# Designing a minibinder against Hypoxic response protein 1

An arginine on a loop of Hypoxic response protein 1, from Alphaproteobacteria, marks the site studied here, with other basic residues on one side and a largely nonpolar helical surface on the other. The binder is a 67-residue miniprotein with three helices. All structures and binding effects below come from computation, and none is an experimental finding.

Target sequence: MTVAAILSGKGHDTITARSEALLSEICETLAKYKIGAVVVCNGDKEIEGIISERDIVRTIGTKGPSSLNVPVTAVMTKEVVTCTEDNSVNEVMARMTQGRFRHMPVVKDGKLTGVISIGDVVKYKIAQVELEAEQMRSYITMA

Starting binder: SPAFFNDFLMNMAFPLALEAMKEHGMYRYLRDDEEEEEDDDDEEAEDEAIELFFDFNRKYMEQFGLL

Predicted starting complex, target first:
Amino acid sequence: MTVAAILSGKGHDTITARSEALLSEICETLAKYKIGAVVVCNGDKEIEGIISERDIVRTIGTKGPSSLNVPVTAVMTKEVVTCTEDNSVNEVMARMTQGRFRHMPVVKDGKLTGVISIGDVVKYKIAQVELEAEQMRSYITMA
Amino acid sequence: SPAFFNDFLMNMAFPLALEAMKEHGMYRYLRDDEEEEEDDDDEEAEDEAIELFFDFNRKYMEQFGLL
């Protein structure tokens, strides 16, 4: 049970932004693609930061709506916790729980290849639990 | 230890959070819907359910001194 399994079902295409983007443009991207976070990359898919809906809401709540006119780099998280396709789903969930973050970029050779959200992890784990319960029910009814 | 944290999260906090979600009538929004989504209201409820579930997991981890 690895990150690779989630990405294979979700896809490797990743919505990103450049560091010059304004928060207003980030909001448009979040809404357009119905995603909770946007990874900020340079032209070589090297991660510079990540910004979430929660980050933007907090910024507007503390600094007001004029904050939509600032570059994403003024607000984004620059110390990004990442994973690889070989990491287990359980490790990812534990890191998100311990660190209170909800999105983790997936990297390969230092370059962004996907993003895993807490929603992806939870839905995957629920599907596993339901499969195990169905397998147990099938075993009992066959006896 | 990191191994104990992961084991407790997966074997204790996660099942407790699932039961709490069932008691709140929110479990159905956690399931992976293999059909296409047809309803924007369901998408909002799914997001809220994921956040609530994550908060339950953290709450249990805090209760046992692991956060």

Edits are always to the binder, and each mutant is built on and compared with the current lead, the best design up to that point.

## Ile50Phe + Phe54Asn

Q: Should Ile50Phe + Phe54Asn be avoided?

A: Yes, predicted binding drops sharply, and the starting design remains the current lead. Both positions lie on helix 3. Ile50 rests against the target's Ile118, Gly119 and Val122, and Phe54 against its Met96, Thr97, Arg102 and Ile118. The mutant cannot be placed reliably on the target. A bulkier residue at 50 may crowd the surface, while a small polar one at 54 may leave it uncovered, but their effects cannot be separated.

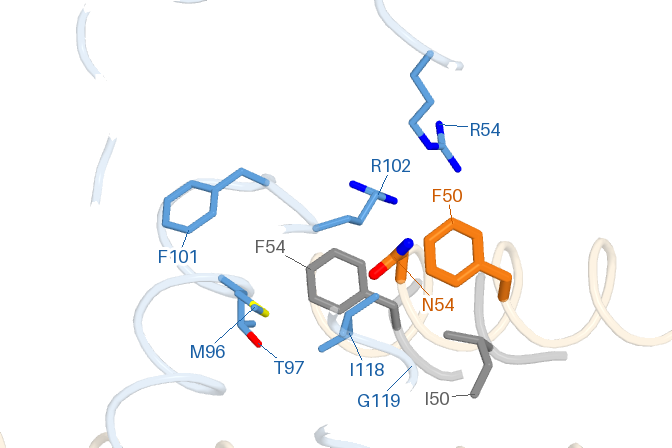
Ile50Phe + Phe54Asn laid onto the earlier pose near the target's Met96, Arg102 and Ile118, with old side chains gray, new ones orange and target residues blue. Each close-up shows one of several predicted models, with close polar atoms joined by dashes; the description keeps to bonds found in a majority of the models.

## Asp33Ser

Q: Does Asp33Ser raise binding?

A: It does, in the prediction, and this mutant becomes the current lead. Neither aspartate nor serine at this loop position touches the target consistently, so contacts do not explain the gain. Removing a charge from a very acidic stretch may ease repulsion within the binder.

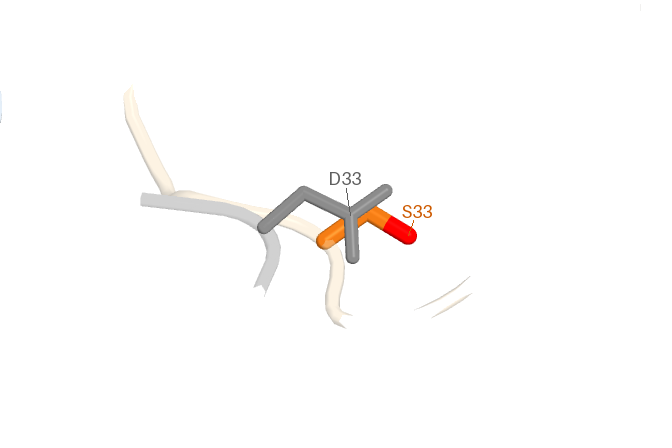
Asp33Ser, with no target residue close enough to be drawn.

## Leu30Pro + Glu51Arg

Q: If we make Leu30Pro + Glu51Arg, do we lose affinity?

A: Yes, predicted affinity falls steeply, and the pair is dropped. Leu30 on helix 2 leans on the target's Ile126, and Glu51 on helix 3 forms salt bridges with its Arg54 and Arg102. No trustworthy binding arrangement emerges for the mutant. Proline can disrupt a helix, and an arginine facing arginines invites repulsion, so either edit could be responsible.

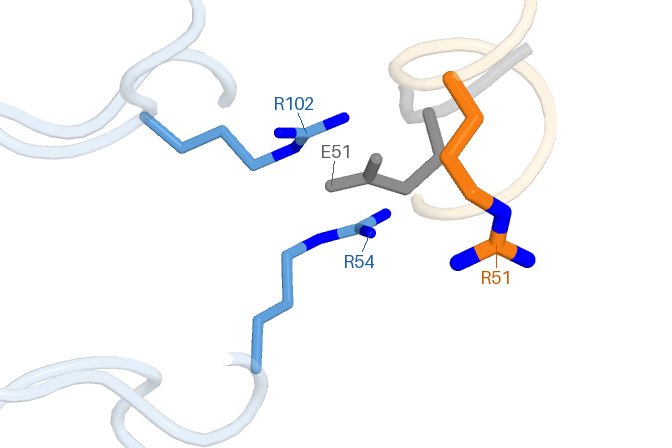
Glu51Arg laid onto the earlier pose, beside the target's Arg54 and Arg102.

## Arg31Lys + Arg58Gly

Q: Should Arg31Lys + Arg58Gly be avoided?

A: No, it greatly boosts modelled binding, and both edits join Ser33 in the current lead. On helix 2, Lys31 keeps the salt bridge that arginine makes with the target's Glu130 and now packs against Ile126. On helix 3, Arg58 hydrogen-bonds to the backbone of the target's Thr97 but also presses against the like-charged Arg100. Gly58 only grazes Thr97, and that repulsion is gone.

The binder also shifts. Its Asp7 and Asn11 gain hydrogen bonds to the target's Asn90 and its Met10 reaches Ala94, while its Phe5 and Leu9 lose packing. Charge relief and the new seating are plausible causes, though neither edit is tested alone.

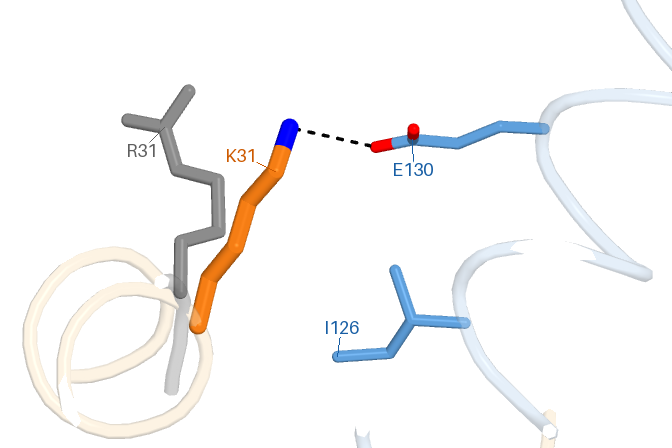
Arg31Lys beside the target's Ile126 and Glu130, with the old binder laid onto the new pose.

## Pro15Arg

Q: Does Pro15Arg strengthen binding?

A: It does, according to the model, and Arg15 is carried into the current lead. Pro15 on helix 1 has no lasting target contact. Arginine lays its long side chain against the target's Val129 and forms a salt bridge with Glu132, and the binder's Leu18 now reaches Val129 too. These additions probably explain the gain, and replacing proline may also steady the helix.

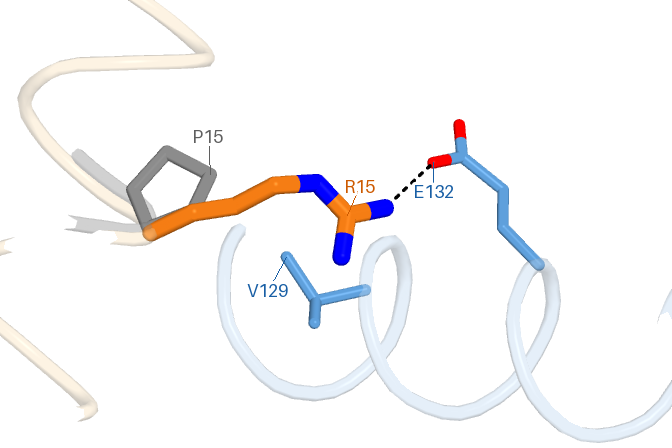
Pro15Arg with the target's Val129 and Glu132.

## Phe54Ile

Q: If we make Phe54Ile, do we lose affinity?

A: Yes, computed affinity falls, so Phe54 stays. In the current lead its ring touches the target's Met96, Thr97, Arg100, Arg102 and Ile118, whereas isoleucine reaches only Thr97. The binder's Glu51 also loses a backbone hydrogen bond with the target's Arg100. Being nonpolar is apparently not enough here, as the shorter, branched side chain cannot span the pocket.

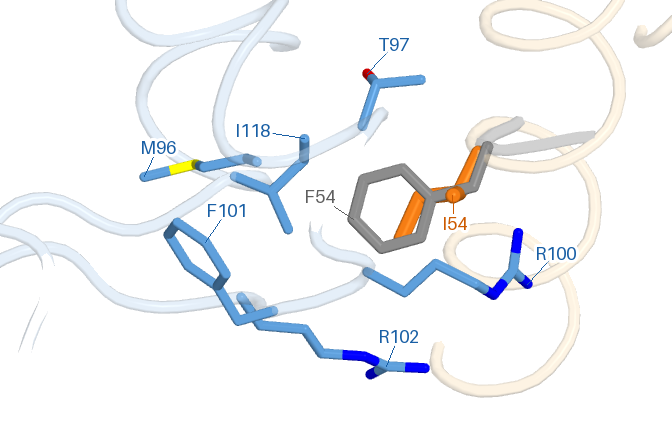
Phe54Ile among the target's Met96, Thr97, Arg100, Phe101, Arg102 and Ile118.

## Phe54Met

Q: Should Phe54Met be avoided?

A: Yes, on its own it lowers predicted binding, and it is not kept. Methionine reaches the target's Arg100 and Ile118 but gives up Met96, Thr97 and Arg102. A flexible chain seems a poor substitute for a broad ring, which can meet nonpolar side chains and arginines at once.

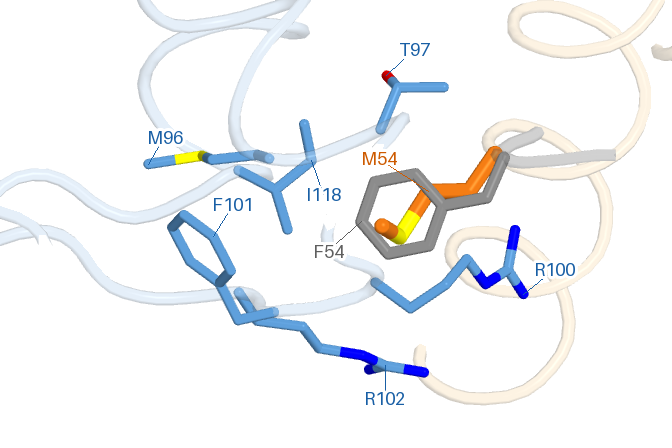
Phe54Met among the target's Met96, Thr97, Arg100, Phe101, Arg102 and Ile118.

## Glu51Asp

Q: Does Glu51Asp raise binding?

A: It doesn't; predicted binding is about flat, and Glu51 stays. Glutamate pairs with the target's Arg54, Arg100 and Arg102. The shorter aspartate loses the salt bridge to Arg100 but keeps the others, along with the backbone hydrogen bond. Charge appears to matter more than exact reach.

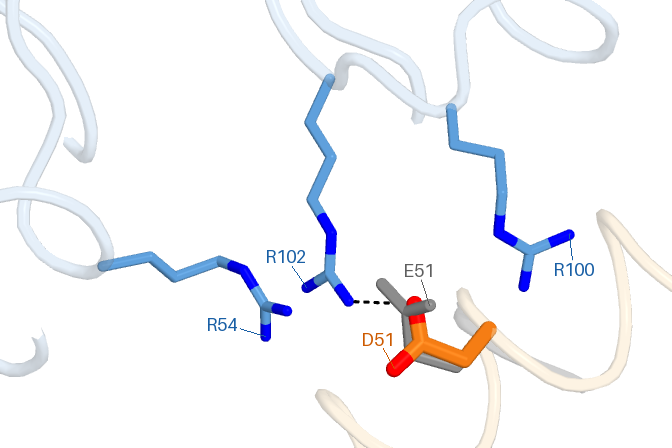
Glu51Asp facing the target's Arg54, Arg100 and Arg102.

## Glu51Phe

Q: If we make Glu51Phe, do we lose affinity?

A: Yes, modelled affinity falls, and the current lead stands. Phenylalanine retains the backbone hydrogen bond with the target's Arg100 but can form no salt bridges. Since aspartate is tolerated, the likely cause is the missing negative charge beside the arginine cluster.

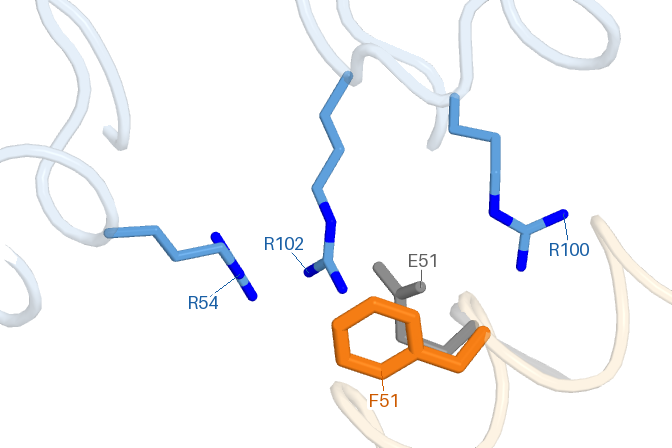
Glu51Phe facing the target's Arg54, Arg100 and Arg102.

## Met26Leu + Lys31Arg

Q: Should Met26Leu + Lys31Arg be avoided?

A: Not necessarily; the pair is predicted to be roughly neutral, though it is not adopted. Position 26 on helix 2 stays clear of the target with either residue. Arg31 touches the target's Ile126 as lysine does, but lacks the salt bridge to Glu130. That bridge may contribute little, unless Leu26 hides its loss.

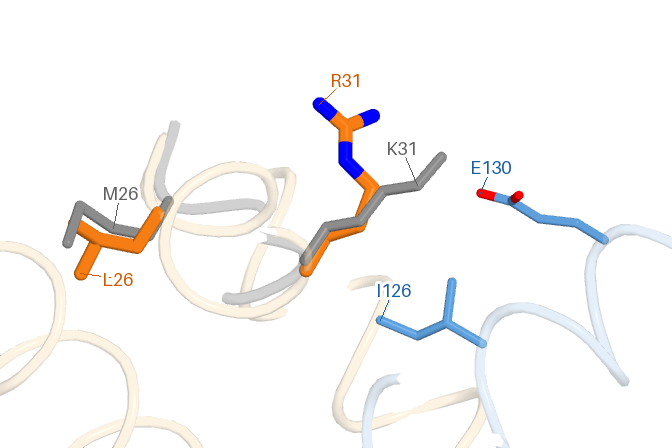
Met26Leu + Lys31Arg, with the target's Ile126 and Glu130.

## Lys31Arg + Phe54Met

Q: Does Lys31Arg + Phe54Met improve binding?

A: It doesn't; it lowers computed binding, and neither edit is kept. This time Arg31 holds the salt bridge to the target's Glu130 and lets go of Ile126. Met54 again touches only Arg100 and Ile118, and the binder's Asn57 stops packing against the target's Thr97. Phe54Met is unfavorable alone, so it is the likelier cause.

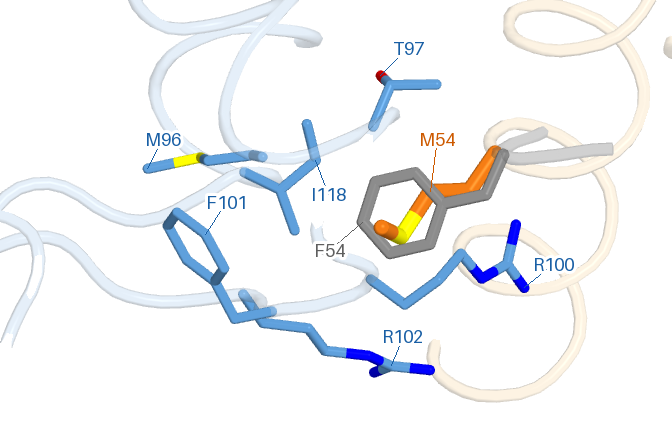
Phe54Met in this double mutant, near the target's Met96, Thr97, Arg100, Arg102 and Ile118.

## Leu67Gln

Q: If we make Leu67Gln, do we lose affinity?

A: No, predicted affinity is about the same, and the current lead is unchanged. Leu67, the binder's last residue, rests on the target's Gln98, which glutamine merely brushes. Packing at this chain end seems to count for little.

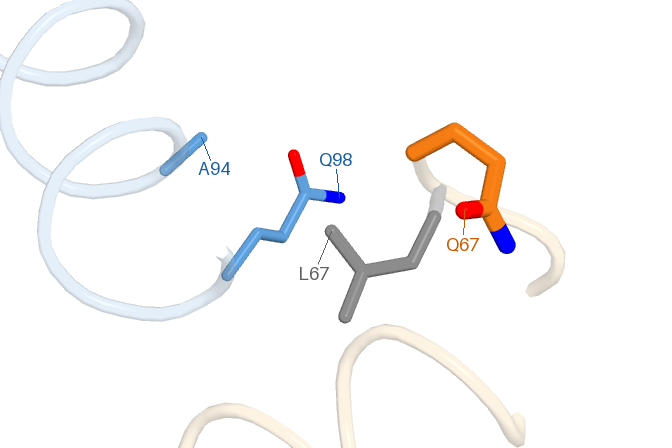
Leu67Gln near the target's Ala94 and Gln98.

## Asn11Phe

Q: Should Asn11Phe be avoided?

A: Yes, binding is expected to drop, so Asn11 stays. On helix 1, asparagine hydrogen-bonds to the target's Asn90 and Lys125. Phenylalanine instead lies against Lys125, Gln128, Val129 and Glu132, while the binder's Arg15 loses its hold on Val129 and Glu132. The ring seems to displace a useful neighbor as well as forfeiting the hydrogen bonds, so wider contact need not be better contact.

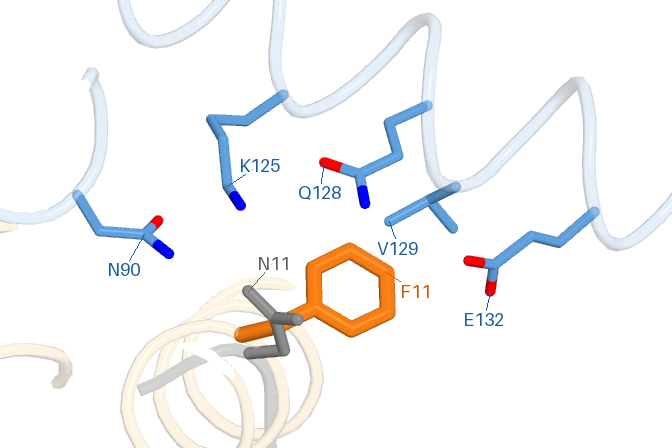
Asn11Phe with the target's Asn90, Lys125, Gln128, Val129 and Glu132.

## Glu34Arg

Q: Does Glu34Arg raise binding?

A: It doesn't; modelled binding hardly moves, and Glu34 is retained. This binder loop residue touches the target's Gly119, whereas arginine loses that contact and sits near the like-charged Lys123. The contacts look less favorable and do not explain the tolerance, though a flexible loop may absorb the change.

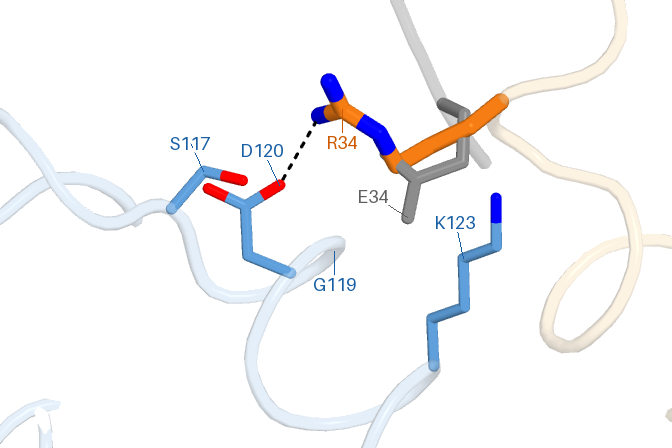
Glu34Arg near the target's Ser117, Gly119, Asp120 and Lys123.

## Asn11Ala + Leu18Ile

Q: If we make Asn11Ala + Leu18Ile, do we lose affinity?

A: Yes, predicted affinity falls a long way, and the pair is discarded. Alanine makes no regular target contact, giving up the hydrogen bonds to Asn90 and Lys125. Further along helix 1, Ile18 meets the target's Ile126 and Val129 just as leucine does. The lost hydrogen bonds are a plausible cause, consistent with Asn11Phe, but branched isoleucine could also suit the helix less well.

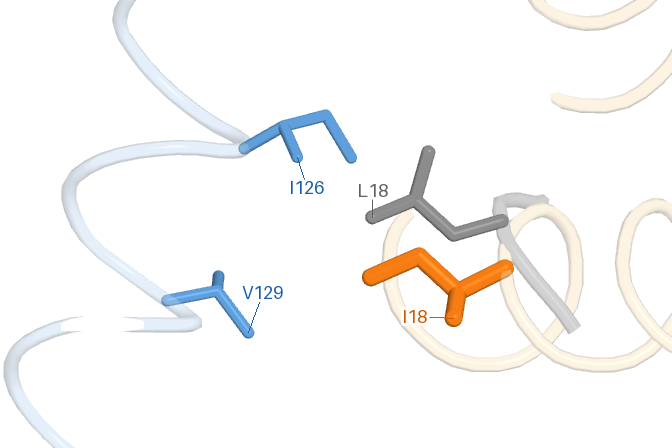
Leu18Ile beside the target's Ile126 and Val129.

## Phe54Met + Asn57Phe

Q: Should Phe54Met + Asn57Phe be avoided?

A: Not necessarily; it is about neutral in the model, and the current lead stays. Met54 touches the target's Thr97, Arg100 and Ile118 but misses Met96 and Arg102. One turn along helix 3, Phe57 gives up asparagine's hydrogen bond to Thr97, still packs against it, and also reaches Met93. Because Phe54Met alone is unfavorable, the new ring appears to compensate. Its effect alongside Phe54 is untested.

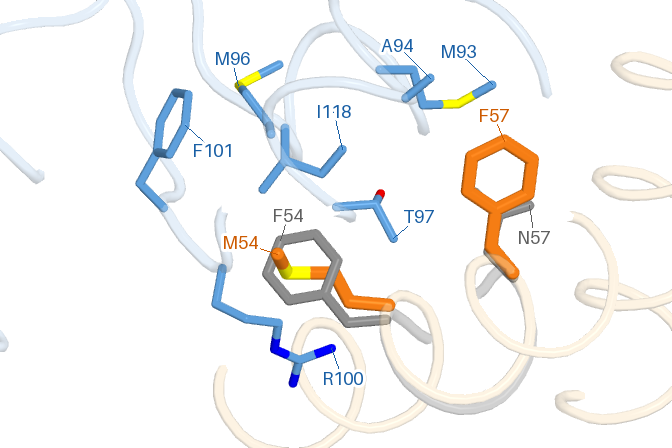
Phe54Met + Asn57Phe near the target's Met93, Met96, Thr97, Arg100 and Ile118.

## Lys59Met

Q: Does Lys59Met raise binding?

A: It doesn't; computed binding is essentially level, and Lys59 stays. Neither side chain at this helix 3 position engages the target. The binder's Leu18 loses touch with the target's Val129, as in the other neutral mutants, so that contact is probably marginal.

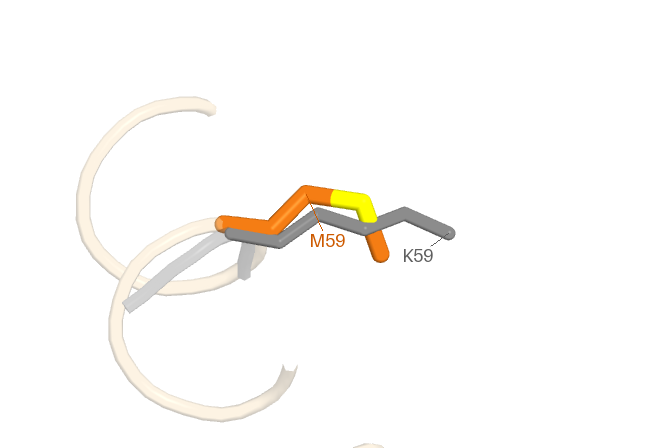
Lys59Met, with no target residue near enough to be shown.

## The final design

The best design overall carries Pro15Arg + Arg31Lys + Asp33Ser + Arg58Gly. It is predicted to bind far better than the start, and its interface is modelled with confidence.

Final binder: SPAFFNDFLMNMAFRLALEAMKEHGMYRYLKDSEEEEEDDDDEEAEDEAIELFFDFNGKYMEQFGLL

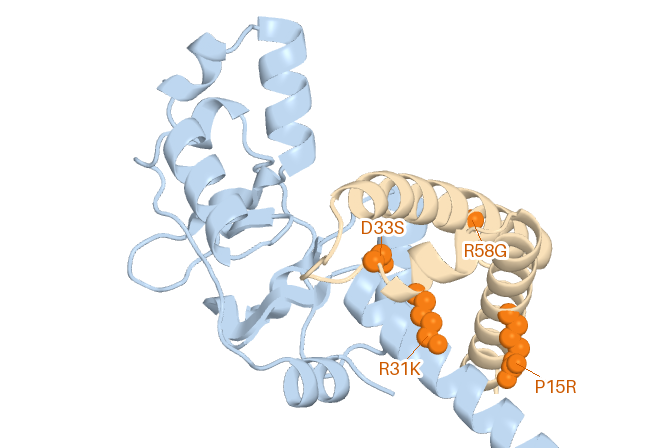
The whole final complex, with the target pale blue, the binder pale orange and side chains that differ from the start as orange spheres.

## What this target wants from a binder

The predictions favor a broad aromatic ring at binder position 54, spanning the target's Met96, Thr97, Arg100, Arg102 and Ile118. Isoleucine or methionine alone falls short, though a ring at 57 appears to offset methionine. Beside it, the target's Arg54, Arg100 and Arg102 favor an acid at binder position 51, either glutamate or aspartate, supported in the model by the binder's Asp47 and Asp55.

On helix 1, the predictions favor asparagine at 11, hydrogen-bonding to the target's Asn90 and Lys125, and arginine at 15, reaching its Val129 and Glu132. The binder's Phe14, Leu18, Tyr27, Leu30, Ile50 and Phe53 cover the nonpolar surface around the target's Met93, Ile118, Val122 and Ile126, although none is tested singly. Serine is preferred to aspartate at binder position 33, while 34, 59 and 67 tolerate the changes tried.

The models argue against losing the acid at 51, shrinking the ring at 54 without compensation, or putting a bulky ring at 11. More tentatively, since the evidence comes from paired edits, they disfavor proline at 30 and positive charges facing the target's arginine cluster from 51 or 58.